# Minibinder design review: NAD(P)-dependent iron-only hydrogenase iron-sulfur protein

The target is the NAD(P)-dependent iron-only hydrogenase iron-sulfur protein from Proteinivoraceae.

Target sequence: MKSLKELRELKEKALENLKLRNAPEGAKVRIHVGMGTCGIASGARDVFLGILEEINKKNLEGVSLIQVGCLGNCYEEPIVKVIYPDKEPEVYTKVNVEKGKEIVKNLKL

Starting minibinder: GSEWSFFIYINNKKKKKFLIIENPKEPVPYEFESKEEALEAIEKMPEENREFAYEILEILLRQ

Computed backbone of the complex, before any changes:
Amino acid sequence: MKSLKELRELKEKALENLKLRNAPEGAKVRIHVGMGTCGIASGARDVFLGILEEINKKNLEGVSLIQVGCLGNCYEEPIVKVIYPDKEPEVYTKVNVEKGKEIVKNLKL
Amino acid sequence: GSEWSFFIYINNKKKKKFLIIENPKEPVPYEFESKEEALEAIEKMPEENREFAYEILEILLRQ
């Protein structure tokens, strides 16, 4: 069993790796799923799981998937934001699981 | 906490996948070396997040 100190050191290393690999100058696609209270009530967790399943099934590389807090409008949730290094982010609203999987299928990697 | 989050990183060679759990007071990023370690860490999470964490872990362990 790892000590609290060892776990904190692992956290610091993991965060450094994520920052380096997800830096804005890197060619990495980042997917943010908003999970404020309204988003969760509207199925944002199911959307997140569906996106993760597609990424994992397709063995996509250069993609990060992040649960973030509230992205603003409750009546637009679930909100999924796809962030590309070289163009404007794509924002999808009222996303269900099927749409989330479609977003992954259409990623421009 | 008000800023609980899961960070999932898909490594470039698909050899490692991270489940990083953030707690506002004591964030603990964790690359699990075994299923047993991951399950033990999830049991330490607030109860409201455990089911979601288990579902994430199940997907990550599918190969």

All structures and binding effects described here are computed, and none is measured.

## The binder's strands and second helix

Round 1 tries E26Q+P27W, at a loop position and a third-strand position without steady target contacts. In this variant, predicted recognition of the target is about equal to that of the starting design, which is kept. Trp27 rests against target Leu18, apparently adding little.

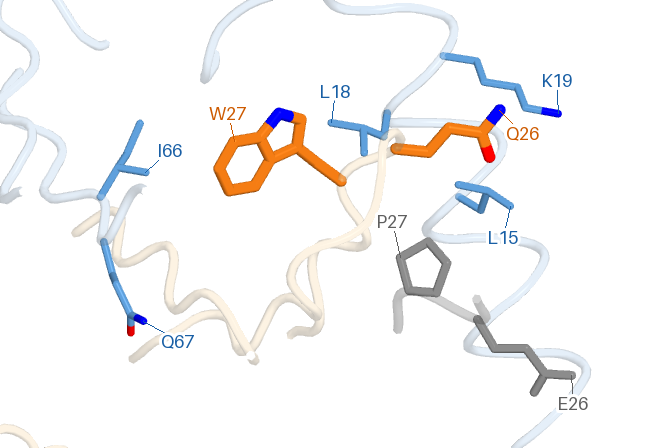
E26Q+P27W near target Leu15 and Leu18, with the old binder overlaid on the new pose, old side chains gray, new ones orange and target residues blue. Throughout, dashed lines are the polar contacts of just the one model drawn; the discussion ignores those that don't recur across predictions.

Round 2 makes Y9A+P27Y+L60Q. Binder Tyr9 lies against target Arg21, Pro27 has no steady partner, and Leu60 grazes target Leu52 and Asn56. With these mutations, binding is expected to be far poorer. No reliable pose emerges. Removing a first-strand ring and making a helix position polar may both cost packing.

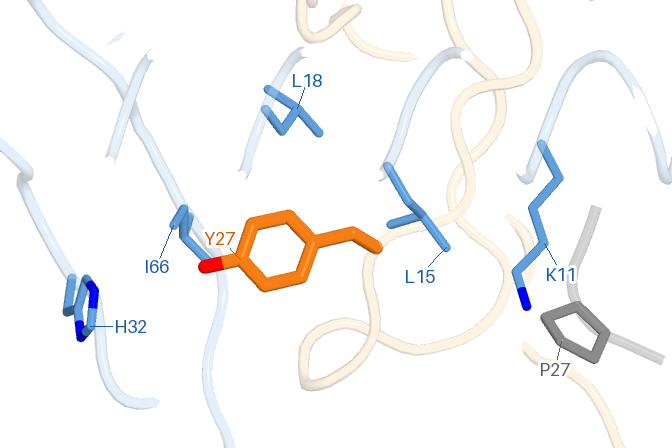
P27Y overlaid on the earlier pose, near target Lys11, Leu15 and Leu18.

Round 3 combines S2P+F7Y+N11D+K17R. Binder Phe7 touches target Ile66 and Lys17 hydrogen-bonds to target Asn56, while Ser2 and Asn11 lack steady contacts. This form is predicted to perform better than the starting design and becomes the best design so far. The pose shifts, Tyr7 covers target Ser64 and Ile66, and Arg17 keeps the hydrogen bond. A ring with a hydroxyl plausibly suits that mixed polar and nonpolar patch, though no mutation is tested alone.

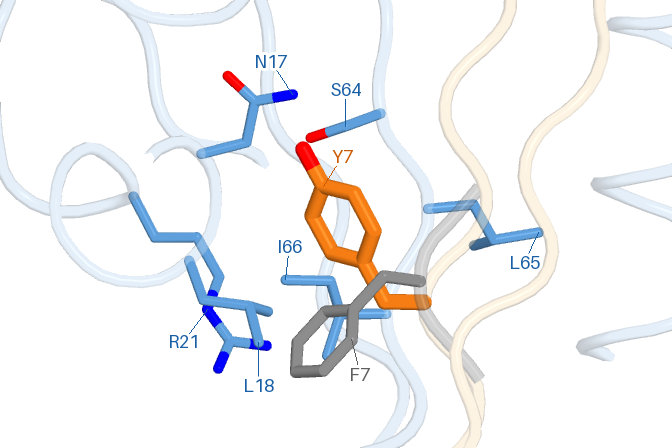
F7Y beside target Ser64, Leu65 and Ile66.

Round 4 introduces F6Y+I10F+R17L+E55V. Binder Phe6 pairs its backbone with target Gln67, and Ile10 brushes target Ile55, Leu60 and Val63. Binder Arg17 bonds to target Asn56, and Glu55 meets target Leu49. Computationally, this binder compares very unfavorably with the best design so far. It cannot be placed reliably, so strand crowding and a lost hydrogen bond are only possible causes.

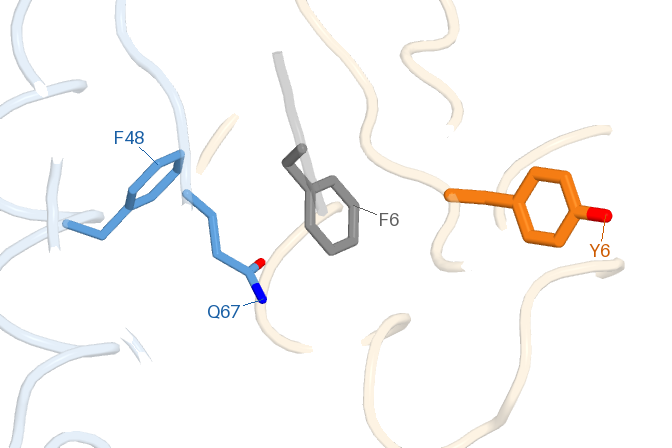
F6Y overlaid on the earlier pose, near target Phe48 and Gln67.

Round 5 tests S5D+F6I+F52V+L60I. Binder Ser5 and Phe6 adjoin target Gln67. On the second helix, Phe52 sits against target Met35, Arg45, Phe48 and Leu49, and binder Leu60 against target Leu52. Predicted recognition is far poorer than in the best design so far. There is no dependable pose, but valine is probably too small to fill the space held by Phe52.

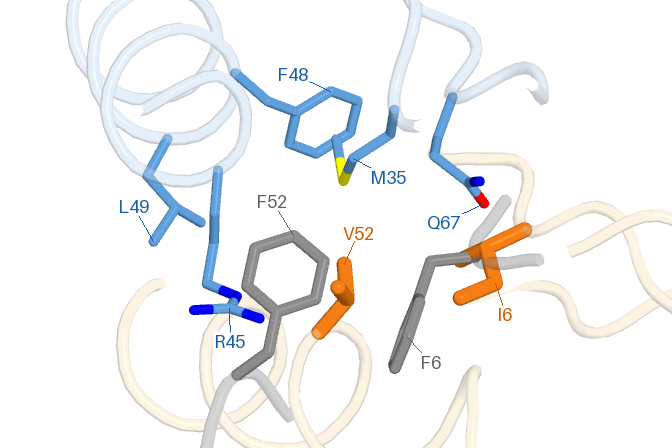
F52V+F6I with target Met35, Arg45, Phe48, Leu49 and Gln67.

## The target's helices

Round 6 makes F18L+P29A+F32E. Neither binder phenylalanine touches the target steadily, and Pro29, on the third strand, grazes target Lys11. Binding is expected to be better, and all three mutations carry forward. Ala29 only brushes target Leu10. The gains lie along the binder's first strand: Tyr9 meets target Gly62, Ile10 pairs backbones with target Val63, and Asp11 reaches target Glu61. The mutations may act indirectly, by changing how the sheet sits.

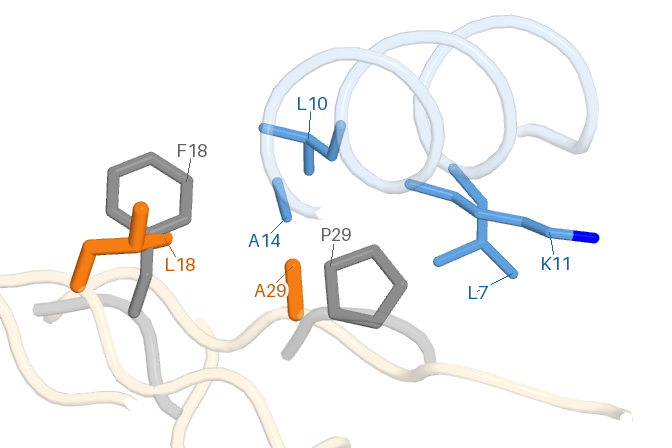
P29A+F18L with target Leu7, Leu10, Lys11 and Ala14.

Round 7 tries R17H+I20M+P27W+E55I, whose original residues contact target Asn56, Ala14, Leu15 and Leu49, respectively. This form is predicted to perform far worse than the best design so far. Binder His17 loses the hydrogen bond, Met20 only grazes target Leu15, Trp27 meets target Lys11, and Ile55 stays on target Leu49. Binder Asp11 loses its hold on target Gly62 and sits near the like charge of target Glu61, which may outweigh new backbone bonds nearby.

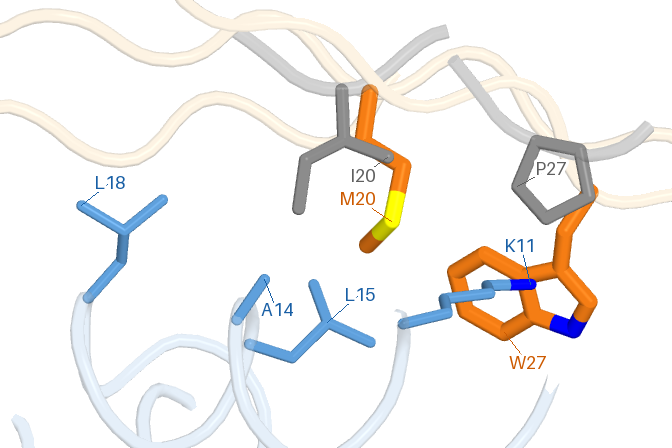
I20M+P27W near target Lys11, Ala14, Leu15 and Leu18.

Round 8 combines S5E+Y7N+F52I+I59R. Binder Ser5 grazes target Gln67, Tyr7 covers target Ser64 and Ile66, and Phe52 occupies the patch around target Phe48. Binder Ile59 lies against target Leu49, Leu52, Glu53 and Asn56. Computationally, this variant binds far less favorably than the best design so far. No trustworthy pose results. Losing two rings and putting a charge against leucines could each disrupt nonpolar packing.

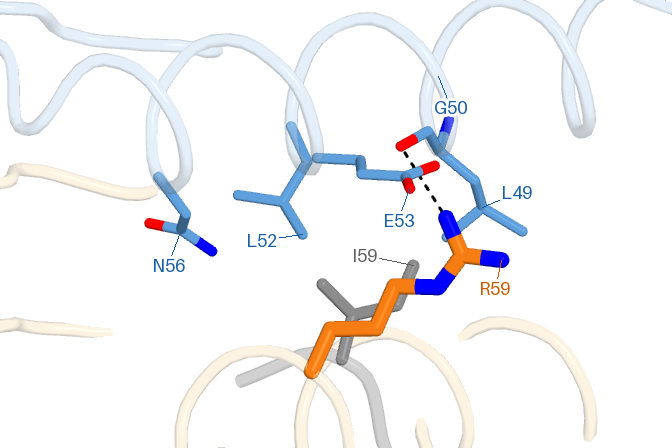
I59R among target Leu49, Leu52, Glu53 and Asn56.

## The target's Glu61 loop and adjoining strand

Round 9 introduces D11R+K13Y. Binder Asp11 touches target Glu61 and hydrogen-bonds to the Gly62 backbone. Binder Lys13 lies along target Asn59 to Glu61, forming a salt bridge with the latter. Predicted recognition is far poorer in this variant. It adopts a different pose, with Arg11 grazing target Leu20 and Tyr13 on target Ala23, suggesting that the original loop contacts help position the binder.

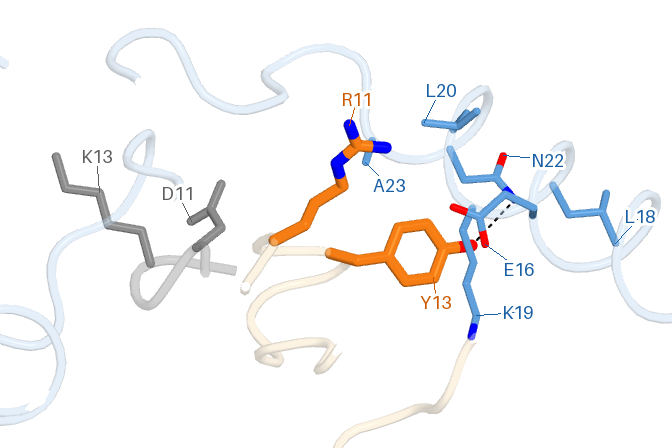
K13Y+D11R near target Leu20 and Ala23, with the old binder overlaid on the new pose.

Round 10 tests Y9L+N12D. Binder Tyr9 touches target Ala27 and Gly62, while binder Asn12 hydrogen-bonds to the backbone of target Ile55, Asn56, Lys58 and Leu60. With this pair, binding is expected to be far poorer. The pose shifts, both new residues make only glancing contacts, and Asp11 loses its grip. Aspartate cannot donate hydrogen bonds to backbone carbonyls as asparagine can, which probably contributes.

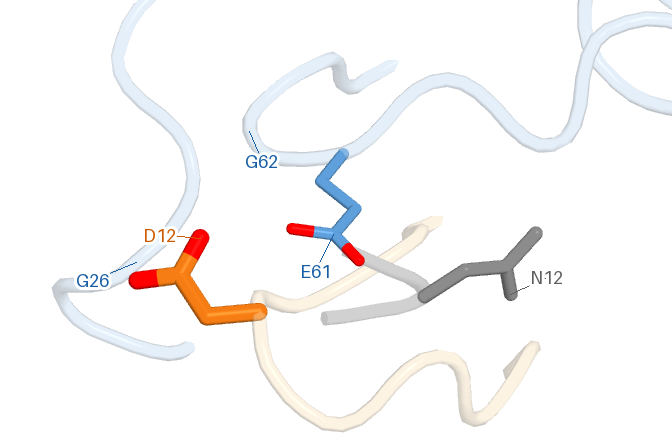
N12D near target Gly26, Glu61 and Gly62, with the old binder overlaid on the new pose.

Round 11 makes I8K+I20V+A29G+E55S. Binder Ile8 presses on target Phe48 and Leu52 and pairs backbones with target Leu65. The other three touch target Ala14, Leu10 (faintly) and Leu49, respectively. This form is predicted to perform worse than the best design so far. In a different pose, Lys8 and Gly29 lack steady contacts, Val20 meets target Ile66, and Ser55 stays on target Leu49. Lysine's charge likely suits the nonpolar site poorly.

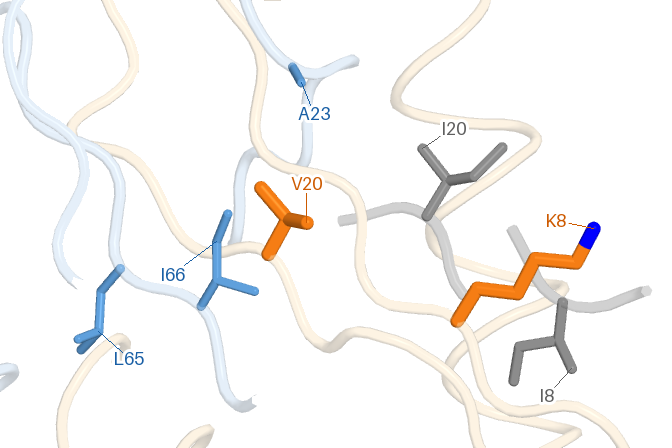
I8K+I20V with target Ala23, Leu65 and Ile66, with the old binder overlaid on the new pose.

Round 12 tries I10L+R17K+E37R+R62A. Binder Ile10 rests on target Ile55 and Asn56, Arg17 bonds to that asparagine, Glu37 grazes target Lys2, and Arg62 forms a salt bridge with target Glu53. Computationally, this variant binds comparably to the best design so far and is not adopted. Leu10 and Lys17 preserve their predecessors' contacts, while Arg37 and Ala62 make no steady ones. The salt bridge therefore seems dispensable.

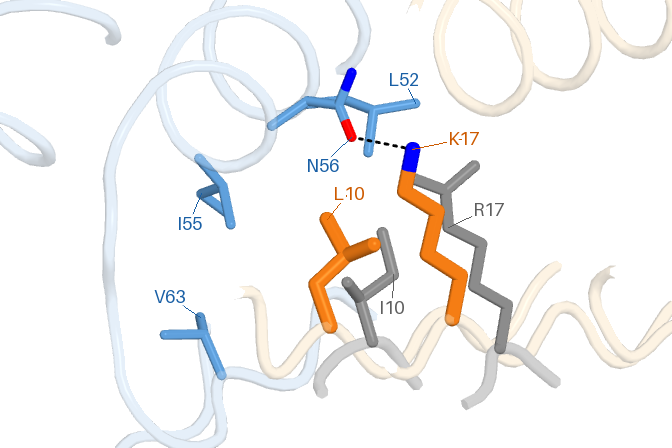
I10L+R17K beside target Leu52, Ile55, Asn56 and Val63.

Round 13 combines D11E+E37H. Binder Asp11 holds target Glu61 and Gly62, whereas Glu37 scarcely reaches target Lys2. Predicted recognition is far poorer than in the best design so far. The pose shifts, neither new residue keeps a contact, and binder Asn12 loses its bonds to target Ile55 and Asn56. Since position 37 tolerates arginine in round 12, the extra length of Glu11 is the likelier cause.

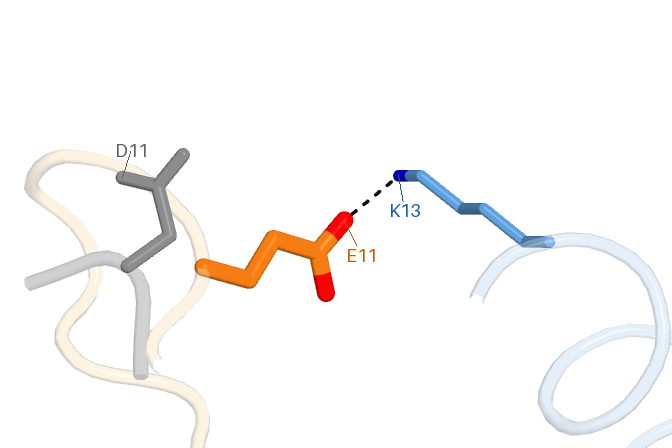
D11E near target Lys13, with the old binder overlaid on the new pose.

## The interface rim and the binder's first strand

Round 14 introduces N23T+E26G in a binder loop, where neither residue contacts the target steadily. Binding is expected to be far better, and this becomes the best design so far. The new residues also stay off the target, but binder Ser5 now rests on target Gln67 and Phe6 gains a backbone hydrogen bond to it. These contacts hardly explain so large a gain. Glycine may ease a turn in the loop.

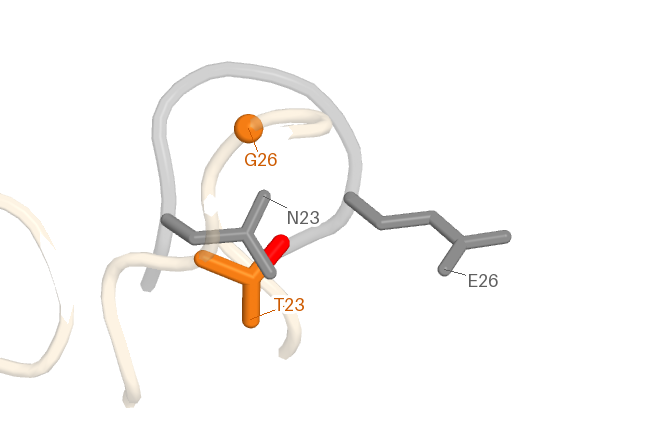
E26G+N23T, with no target residue close enough to draw.

Round 15 tests L18V+L60K+R62F. Binder Leu18 has no steady partner, Leu60 grazes target Leu52 and Asn56, and Arg62 brushes that same asparagine. This form is predicted to perform far worse than the best design so far. Val18 and Phe62 lack steady contacts, while Lys60 lies against target Leu49 and Leu52 in a shifted pose. A charge on this nonpolar surface may be costly, as may the lost bond from Asp11 to target Gly62.

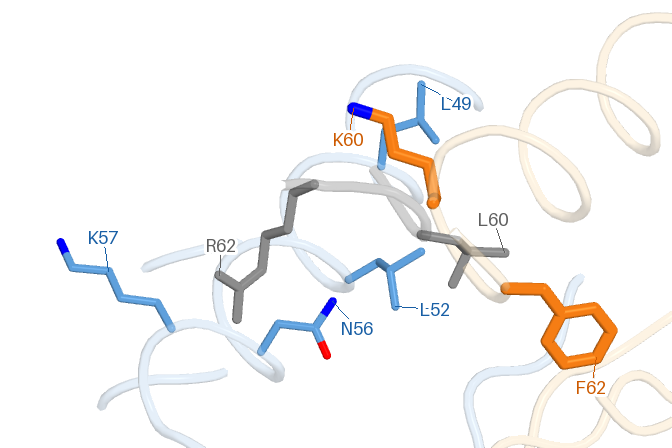
L60K+R62F near target Leu49, Leu52, Asn56 and Lys57.

Round 16 makes D11Q+I59M. Binder Asp11 holds target Glu61 and Gly62, and Ile59 spans the target helix from Leu49 to Asn56. Computationally, this binder compares very unfavorably with the best design so far. Met59 retains most of the helix contacts, but Gln11 disengages and Tyr9 leaves target Ala27 and Gly62. That pattern points more toward position 11.

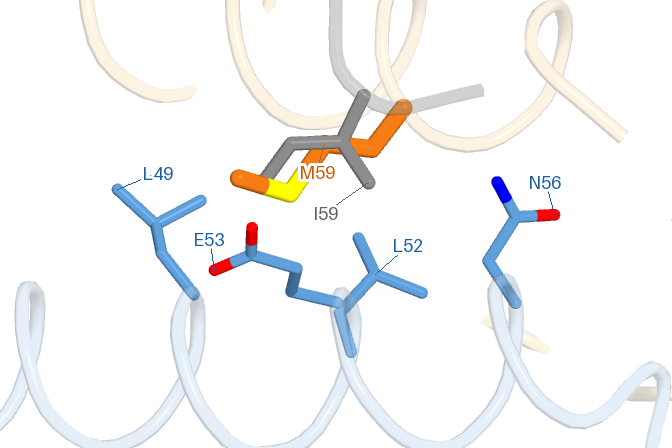
I59M against target Leu49, Leu52, Glu53 and Asn56.

Round 17 tries Y7F+D11F. Binder Tyr7 hydrogen-bonds to target Ser64 and touches target Ile66, while Asp11 holds target Glu61 and Gly62. Predicted recognition is far poorer in this variant. The pose shifts, Phe7 keeps only target Ile66, Phe11 grazes target Pro24, and Asn12 loses bonds to the target backbone. Both mutations remove a hydrogen-bonding group, so either may contribute.

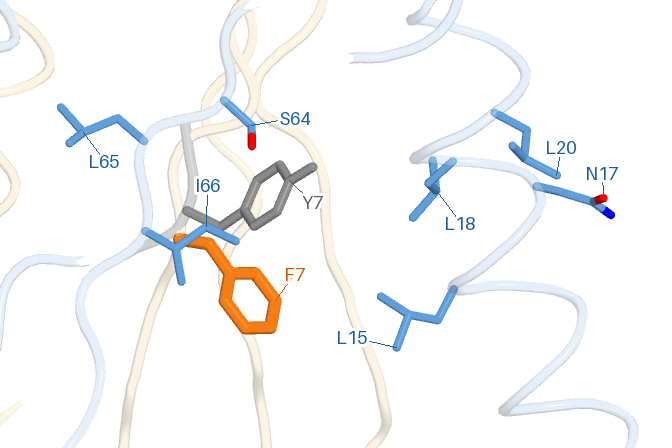
Y7F beside target Ser64, Leu65 and Ile66.

## The whole interface

The overall best design comes from round 14 and is predicted to bind far better than the start, with a confidently modelled interface. It carries S2P+F7Y+N11D+K17R+F18L+N23T+E26G+P29A+F32E.

Final sequence: GPEWSFYIYIDNKKKKRLLIIETPKGPVAYEEESKEEALEAIEKMPEENREFAYEILEILLRQ

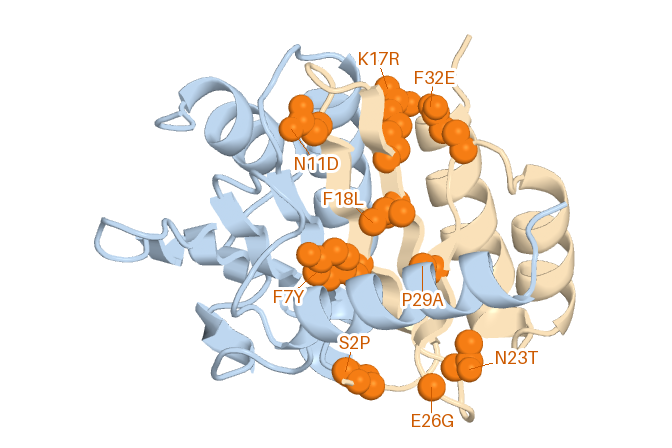
The final complex, with the target pale blue, the binder pale orange and side chains that differ from the start as orange spheres.

The predictions favor a binder strand whose positions 6, 8 and 10 pair backbones with target Gln67, Leu65 and Val63. Tyrosine suits position 7, and aliphatic side chains suit 8 and 10. Alongside it, the binder's nonpolar Phe52, Ile56 and Ile59 cover the target helix around Phe48, Leu49 and Leu52, while binder Pro27 rests on target Leu15 and Leu18.

At the target's Glu61 loop, the predictions favor short polar side chains, binder Asp11 and Asn12, flanked by Tyr9 and Lys13. Arginine or lysine at binder position 17 reaches target Asn56. Binder Thr23 and Gly26 are favored together despite making no steady contact.

The predictions disfavor replacing Asp11, shrinking Phe52, or placing charge at binder positions 8, 12, 59 or 60. Every round changes several residues, so each single-position preference remains an inference.